# Side-chain swaps in a minibinder against a MafI family immunity protein

A helical threonine, set among acidic and aliphatic side chains, marked the binding site on the target, a MafI family immunity protein from Gammaproteobacteria.

Target sequence: MGNDLAAIEGSLTLLLSLLSSALSWSEAQEVRDFVDVGEYGLALETLVDIVTEEEKSISAEALRLIIELADSMRC

Starting 81-residue minibinder: MKSRSEIRDEAFKEASEIVEKELDAALKAAGSTSPETIKATGERLIANFMKKQGVSAGSEVNREVLMYSLAASDAARKYIQ

Predicted starting complex, target first:
């Protein structure tokens, strides 16, 4: 249980760093705020929403991580 | 004006309609619905879509690839359940 949540939090942190050039400071903070309160599902949903709405290009590595996170959280 | 979540939901729904048909056809052709085959088939659909879109290692992906990939993973998970 705790190890799974720590891994999810670590992956979300890595994902934010991979997207640092694609997200504005305020967009990244919005996602970070959810991570900080343990709302990992909302963090991922918010991130995907931003990328989708703004039609941002992301790296293939970020995509792979998003898919793994969504599968982990059954999103 | 649509919210961010509404934009994502619509894009995901469009991708899901395509992927669900493609996954079903691929699994019928495979002749197996084991969890392993379903998962591998979903991964193969993603890889093929990325190749079709010209995505290689180190390339950036767009909204279409993102939505297709999420939809394929979701569809495979639903088949297993």
């Amino acid at each position: 249980m705790g190890n799974d949540l720590a891994a999810i939090e670590g992956s979300l942190t890595l994902l934010l760093s991979l997207l640092s050039s694609a997200l504005s400071w305020s967009e990244a903070q919005e996602v970070r705020d959810f991570v900080d309160v343990g709302e990992y599902g909302l963090a991922l949903e918010t991130l995907v929403d931003i990328v989708t709405e703004e039609e941002k290009s992301i790296s293939a590595e970020a995509l792979r991580l998003i898919i793994e996170l969504a599968d982990s959280m059954r999103c | 004006m649509k919210s961010r979540s509404e934009i994502r939901d619509e894009a995901f729904k469009e991708a899901s309609e395509i992927v669900e048909k493609e996954l079903d056809a691929a699994l019928k052709a495979a002749g197996s619905t084991s969890p392993e085959t379903i998962k591998a088939t979903g991964e193969r659909l993603i890889a093929n879509f990325m190749k079709k879109q010209g995505v290689s290692a180190g390339s950036e992906v767009n909204r279409e690839v993102l939505m297709y990939s999420l939809a394929a993973s979701d569809a495979a998970r639903k088949y297993i359940q």

Structures and binding changes alike were computational predictions, not measurements, with each outcome reflecting how a model rated that variant's predicted interface.

At the outset, binder helix 1 lay against that threonine, target T52, and its acidic neighbours D49 and E53. A binder loop paired with the backbone of target I58 and A60, while helix 3 ran from target T52 across a hydrophobic patch that included L63, I66 and I67. Each design was made from the best one so far, called the incumbent, and all swaps were in the binder.

## The surface around target D49 and T52

The first design carried S5T, at a helix 1 serine that only grazed target D49. It ranked level with the starting sequence, which remained the incumbent. The threonine formed a hydrogen bond to D49, but this brought no evident advantage.

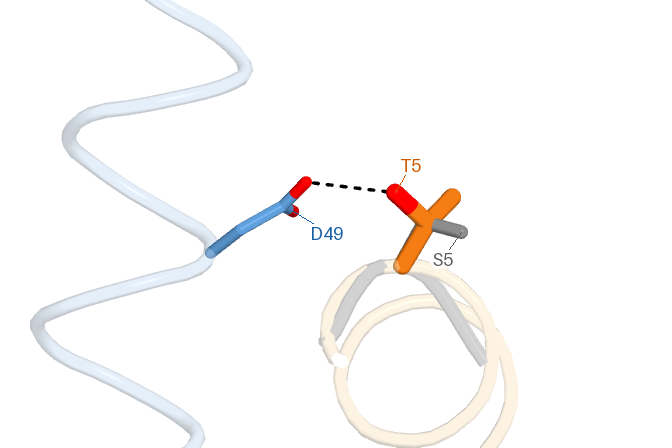
S5T is shown beside target D49, with the old side chain in gray, the new one in orange and the target residue in blue. The close-ups each come from a single predicted structure, whose polar contacts are dashed; some don't hold up in repeat predictions, and the text doesn't count them.

A57P/M67Q changed a loop alanine with no stable partner and a helix 3 methionine resting on target T52. The design ranked about the same as the incumbent and was set aside. The proline stayed off the target, and the glutamine hydrogen-bonded to T52, perhaps an even exchange of packing for polar contact.

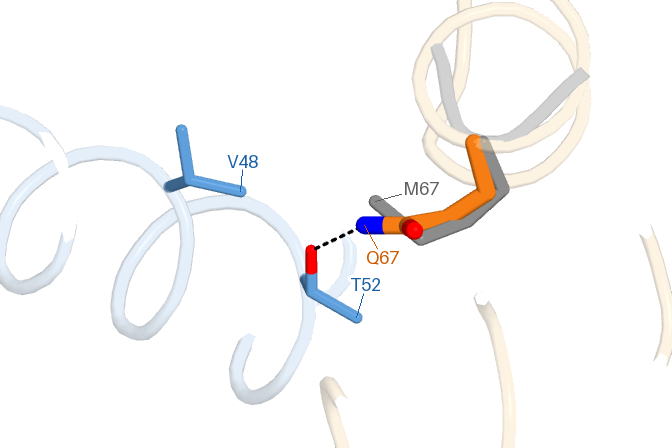
M67Q is shown with target V48 and T52.

A11V enlarged a helix 1 alanine that scarcely reached target T52. This design was a better predicted binder and became the incumbent. The valine packed against T52, suggesting that its extra methyl groups filled space the alanine had left open.

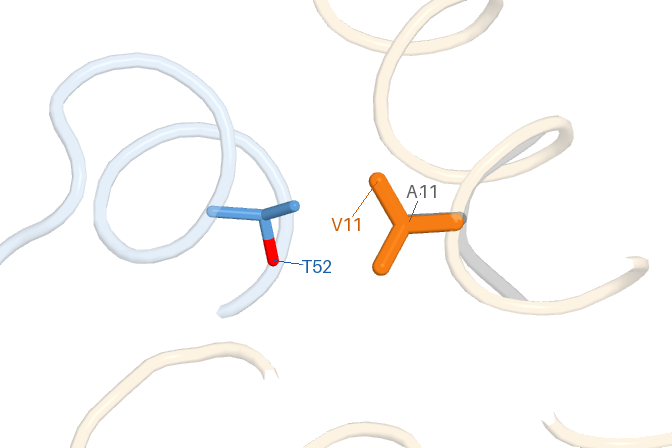
A11V is shown with target T52.

## The binder loop and its flanking helices

V61E/R77H replaced a loop valine, which paired with the backbone of target I58 and packed against I58 and L63, and a helix 3 arginine salt-bridged to target D71. The design scored far below the incumbent and was dropped. The glutamate held no lasting contact, whereas the histidine hydrogen-bonded to D71 and touched target R74. A charge at a hydrophobic site probably dislodged the loop, although neither swap was tested alone.

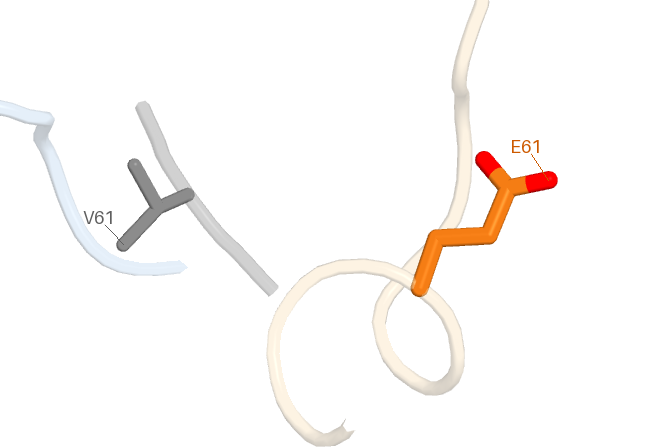
V61E is shown with the old binder superimposed on the new pose.

In M50F/E60L/V61Q, the same valine changed along with a helix 2 methionine lying on target L63 and a loop glutamate lying on target S57 and I58. The result was a much poorer predicted binder and was not kept. All three positions retained their partners, and the glutamine also reached target A60, so the contacts did not explain the loss. Partial burial of a polar amide was one possible cost.

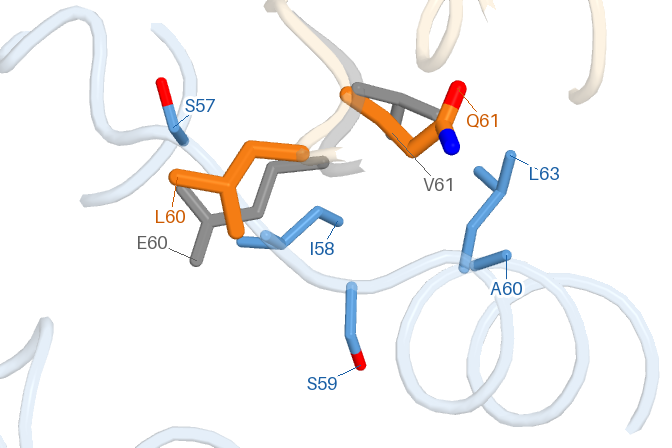
V61Q and E60L are shown with target S57, I58, S59, A60 and L63.

S5T/S59G/M67Q altered three residues that made only glancing contact in the incumbent: binder S5 with target D49, binder S59 with target S59 and A60, and binder M67 with target V48 and T52. It outperformed the incumbent in silico, and all three swaps were carried forward. The threonine and glutamine hydrogen-bonded to target D49 and T52, respectively, and the glycine restored the backbone bond to target A60 seen at the start. Since the other two swaps had appeared earlier without benefit, glycine's backbone freedom may have helped, alone or in combination with them.

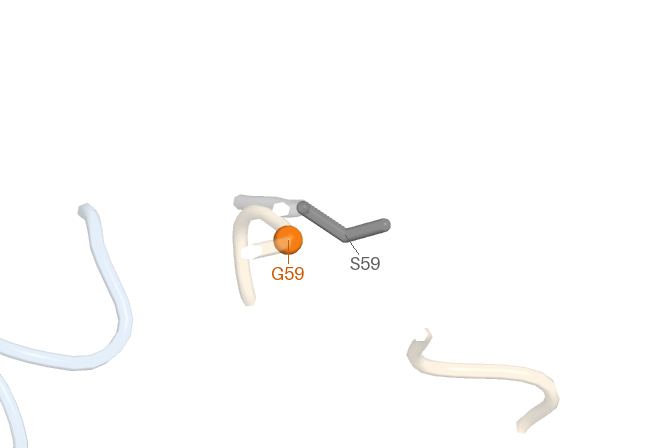
S59G is shown in the binder loop, with no target residue near enough to draw.

## The hydrophobic patch and its rim

T5G/E60Y/L66V replaced the threonine bonded to target D49, the glutamate on target S57 and I58, and a helix 3 leucine seated on target V51 and I66. It ranked worse, and the incumbent stood. The glycine lost the hydrogen bond, the tyrosine extended to target S59, and the shorter valine met target I58 and L63 in place of the leucine's partners. Either the missing bond or the shifted packing could have been responsible.

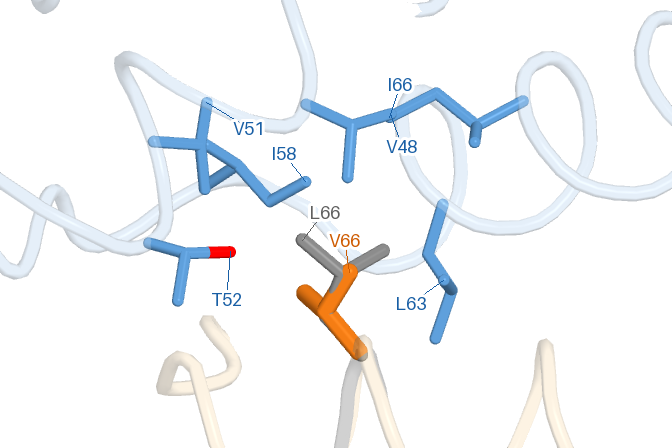
L66V is shown with target V48, V51, T52, I58, L63 and I66.

V11I/E60L/S69G changed the valine on target T52, the same loop glutamate, and a helix 3 serine against target I67. The ranking hardly moved, and the swaps were not retained. The leucine preserved the glutamate's contacts, while the isoleucine and glycine only brushed their partners. Binder L66 gained target L63 and binder R8 lost its packing on target D49, so small effects may have cancelled.

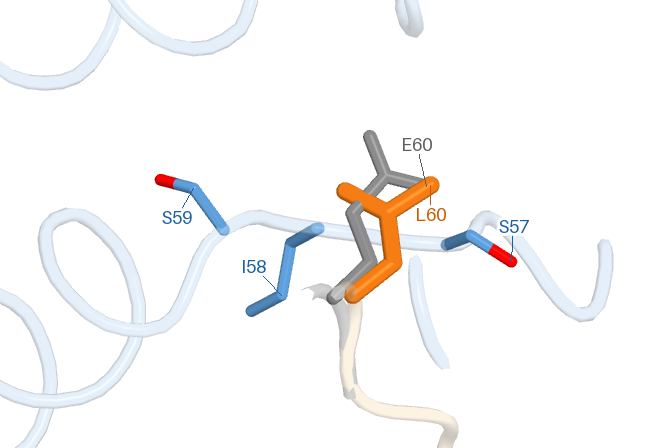
E60L is shown with target S57, I58 and S59.

V61L/L70I exchanged aliphatic residues at the loop valine on target I58 and L63 and at a helix 3 leucine on target V48. This design ranked far worse and was discarded. The new leucine kept the valine's contacts and added target A60, the isoleucine packed on target I67 instead of V48, and binder E60 came off target I58. The loop may have needed valine's compact, branched shape, but the helix 3 swap could also have caused the loss.

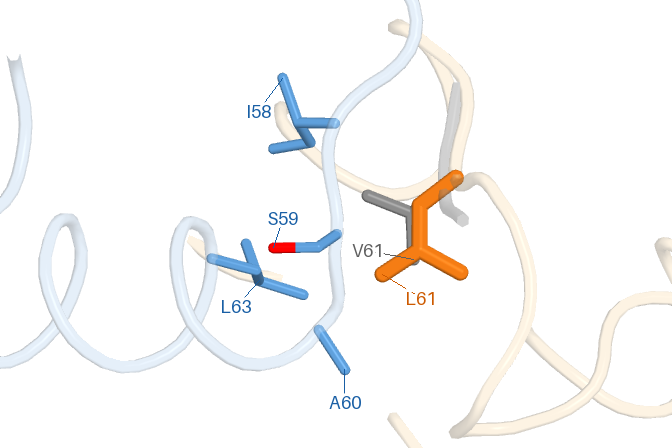
V61L is shown with target I58, S59, A60 and L63.

S69G, on its own, removed the serine side chain that lay against target I67. The design scored on a par with the incumbent, which stayed in place. The glycine made little contact with I67, while binder L66 picked up target L63, possibly in compensation.

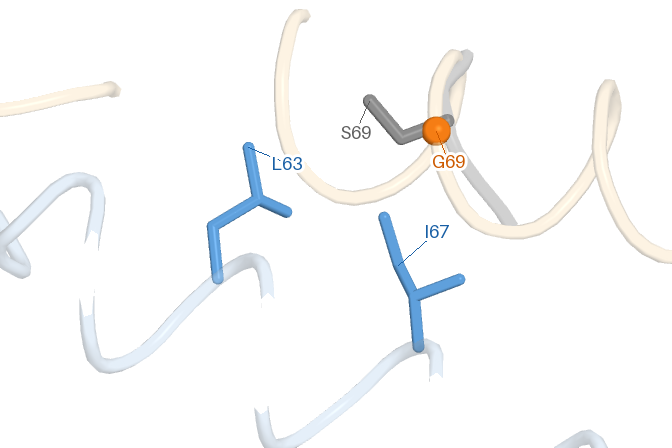
S69G is shown with target L63 and I67.

A57P/S69G/Y79R combined that swap with changes to a loop alanine and a helix 3 tyrosine, neither in regular contact with the target. It scored above the incumbent and replaced it. The proline and arginine found no steady partners, and the contact changes matched those of S69G alone, leaving the gain unexplained. An indirect effect, such as proline stiffening the loop, was conceivable.

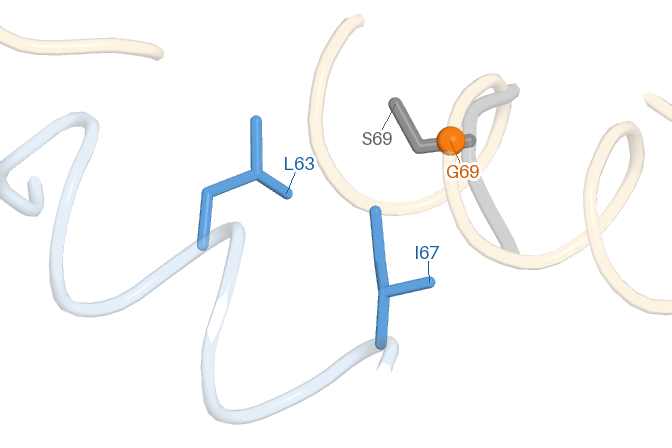
S69G, as part of A57P/S69G/Y79R, is shown with target L63 and I67.

## The acidic face and the start of helix 3

T5K/R63Q/L66S replaced the threonine bonded to target D49, the leucine on target V51, L63 and I66, and an arginine in helix 3. That arginine had hydrogen-bonded to the backbone of target T52, formed a salt bridge with target E55 and packed against both. The design underperformed heavily in silico and was dropped. The lysine made no stable contact, the glutamine kept the backbone bond without the salt bridge, and the serine touched only L63. Losses of polar pairing and hydrophobic burial probably added together.

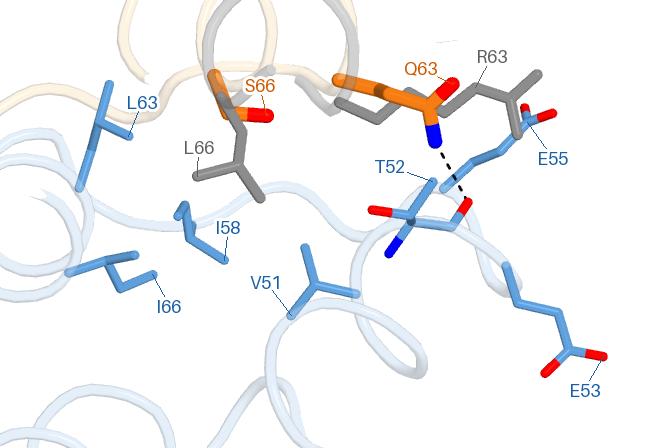
L66S and R63Q are shown with target V51, T52, E55, L63 and I66 among the surrounding residues.

R8T/E60N shortened a helix 1 arginine, which bridged to target E45 and D49 and lay against D49 and T52, and the loop glutamate on target S57 and I58. A better predicted binder resulted and became the incumbent. The threonine hydrogen-bonded to D49 and still packed on T52, while the asparagine bonded to S57 and stayed on I58. Short polar groups may have fitted more precisely, or the loop may have benefited from shedding a negative charge near an acidic target; the two swaps were not separated.

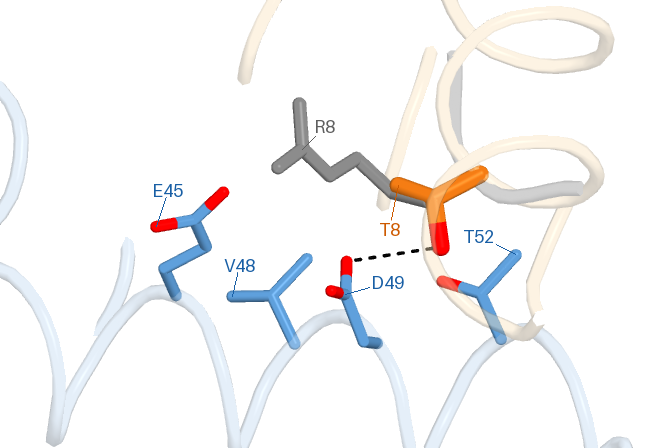
R8T is shown with target E45, V48, D49 and T52.

R4K/I7V/R63W changed a helix 1 arginine that paired with target E30 and lay across D49, I50 and E53, an isoleucine on target E53, and the arginine at target T52 and E55. It scored far below the incumbent and was not adopted. The lysine bridged to target E54 instead of E30, and the valine hardly reached E53. The tryptophan still packed on T52 and E55 but made neither polar bond. Neither charge nor bulk alone seemed to reproduce an arginine's contacts.

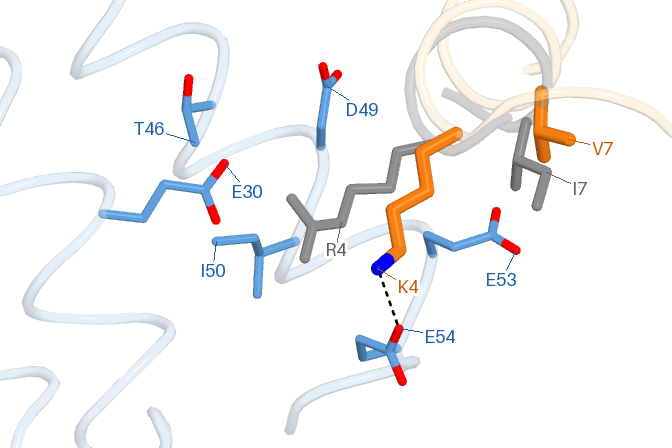
R4K and I7V are shown with target E30, T46, D49, I50, E53 and E54.

R4M/N60S/L66I replaced the arginine paired with target E30, the asparagine bonded to target S57, and the leucine on target V51, L63 and I66. The design was a far poorer predicted binder, so the incumbent held. The methionine had no steady partner, the serine skimmed the target loop, and the isoleucine packed only on target I58. Binder T5, I7 and T8 also lost contacts, suggesting that the arginine had helped hold helix 1 in position.

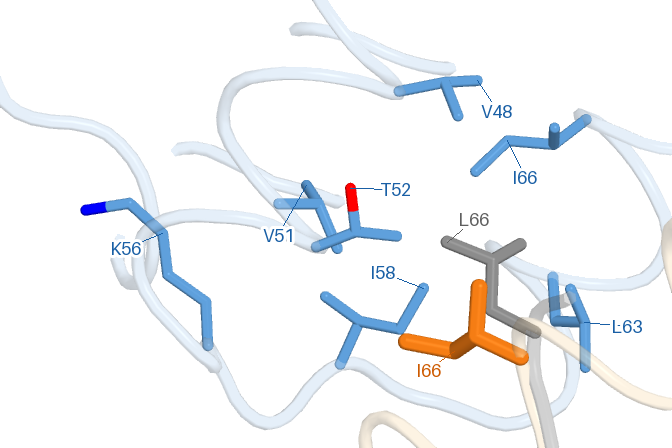
L66I is shown with target V51, I58, L63 and I66 among its neighbours.

R63P/L66F/Q81E altered the arginine at target T52 and E55, the same leucine, and a terminal glutamine that grazed target R74. It ranked much worse and was set aside. The proline retained only packing on E55. The phenylalanine spread onto target V48 and I58 as well, but binder M50 and V61 lost target L63, and binder L70 lost target I67. The ring may have crowded its neighbours, compounding the loss of the arginine's polar bonds.

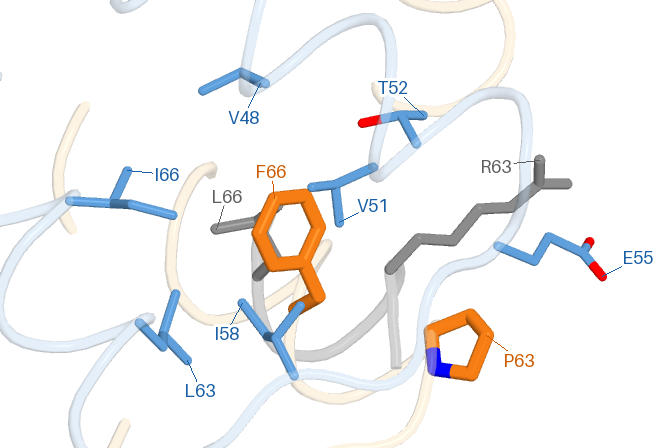
L66F and R63P are shown with target V48, V51, T52, E55, I58, L63 and I66.

## The whole interface

The best design overall was the one produced by R8T/E60N. It carried S5T/R8T/A11V/A57P/S59G/E60N/M67Q/S69G/Y79R, ranked far better than the start and had a confidently predicted interface.

Final sequence: MKSRTEITDEVFKEASEIVEKELDAALKAAGSTSPETIKATGERLIANFMKKQGVSPGGNVNREVLQYGLAASDAARKRIQ

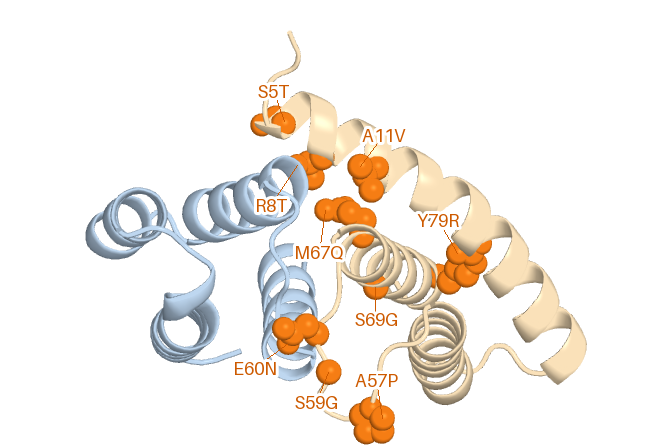
The final complex is shown with the target in pale blue, the binder in pale orange and the side chains that differ from the start as orange spheres.

The predictions favored a binder anchored by arginines at positions 4 and 63, facing target E30 and E55, and by closely fitted aliphatic residues: valine at 61 on target I58 and L63, and leucine at 66 on target V51, L63 and I66. Every design that changed one of these ranked worse, although each also carried other swaps.

Around these anchors, the favored combination placed threonines at binder positions 5 and 8 against target D49, glutamine at 67 and valine at 11 against target T52, and glycine at 59 and asparagine at 60 along the target loop. Only the valine's benefit was shown in isolation. The predictions argued against charged, polar or longer residues at binder position 61, against smaller, β-branched or aromatic residues at 66, and against giving up either anchoring arginine, even when contacts appeared elsewhere.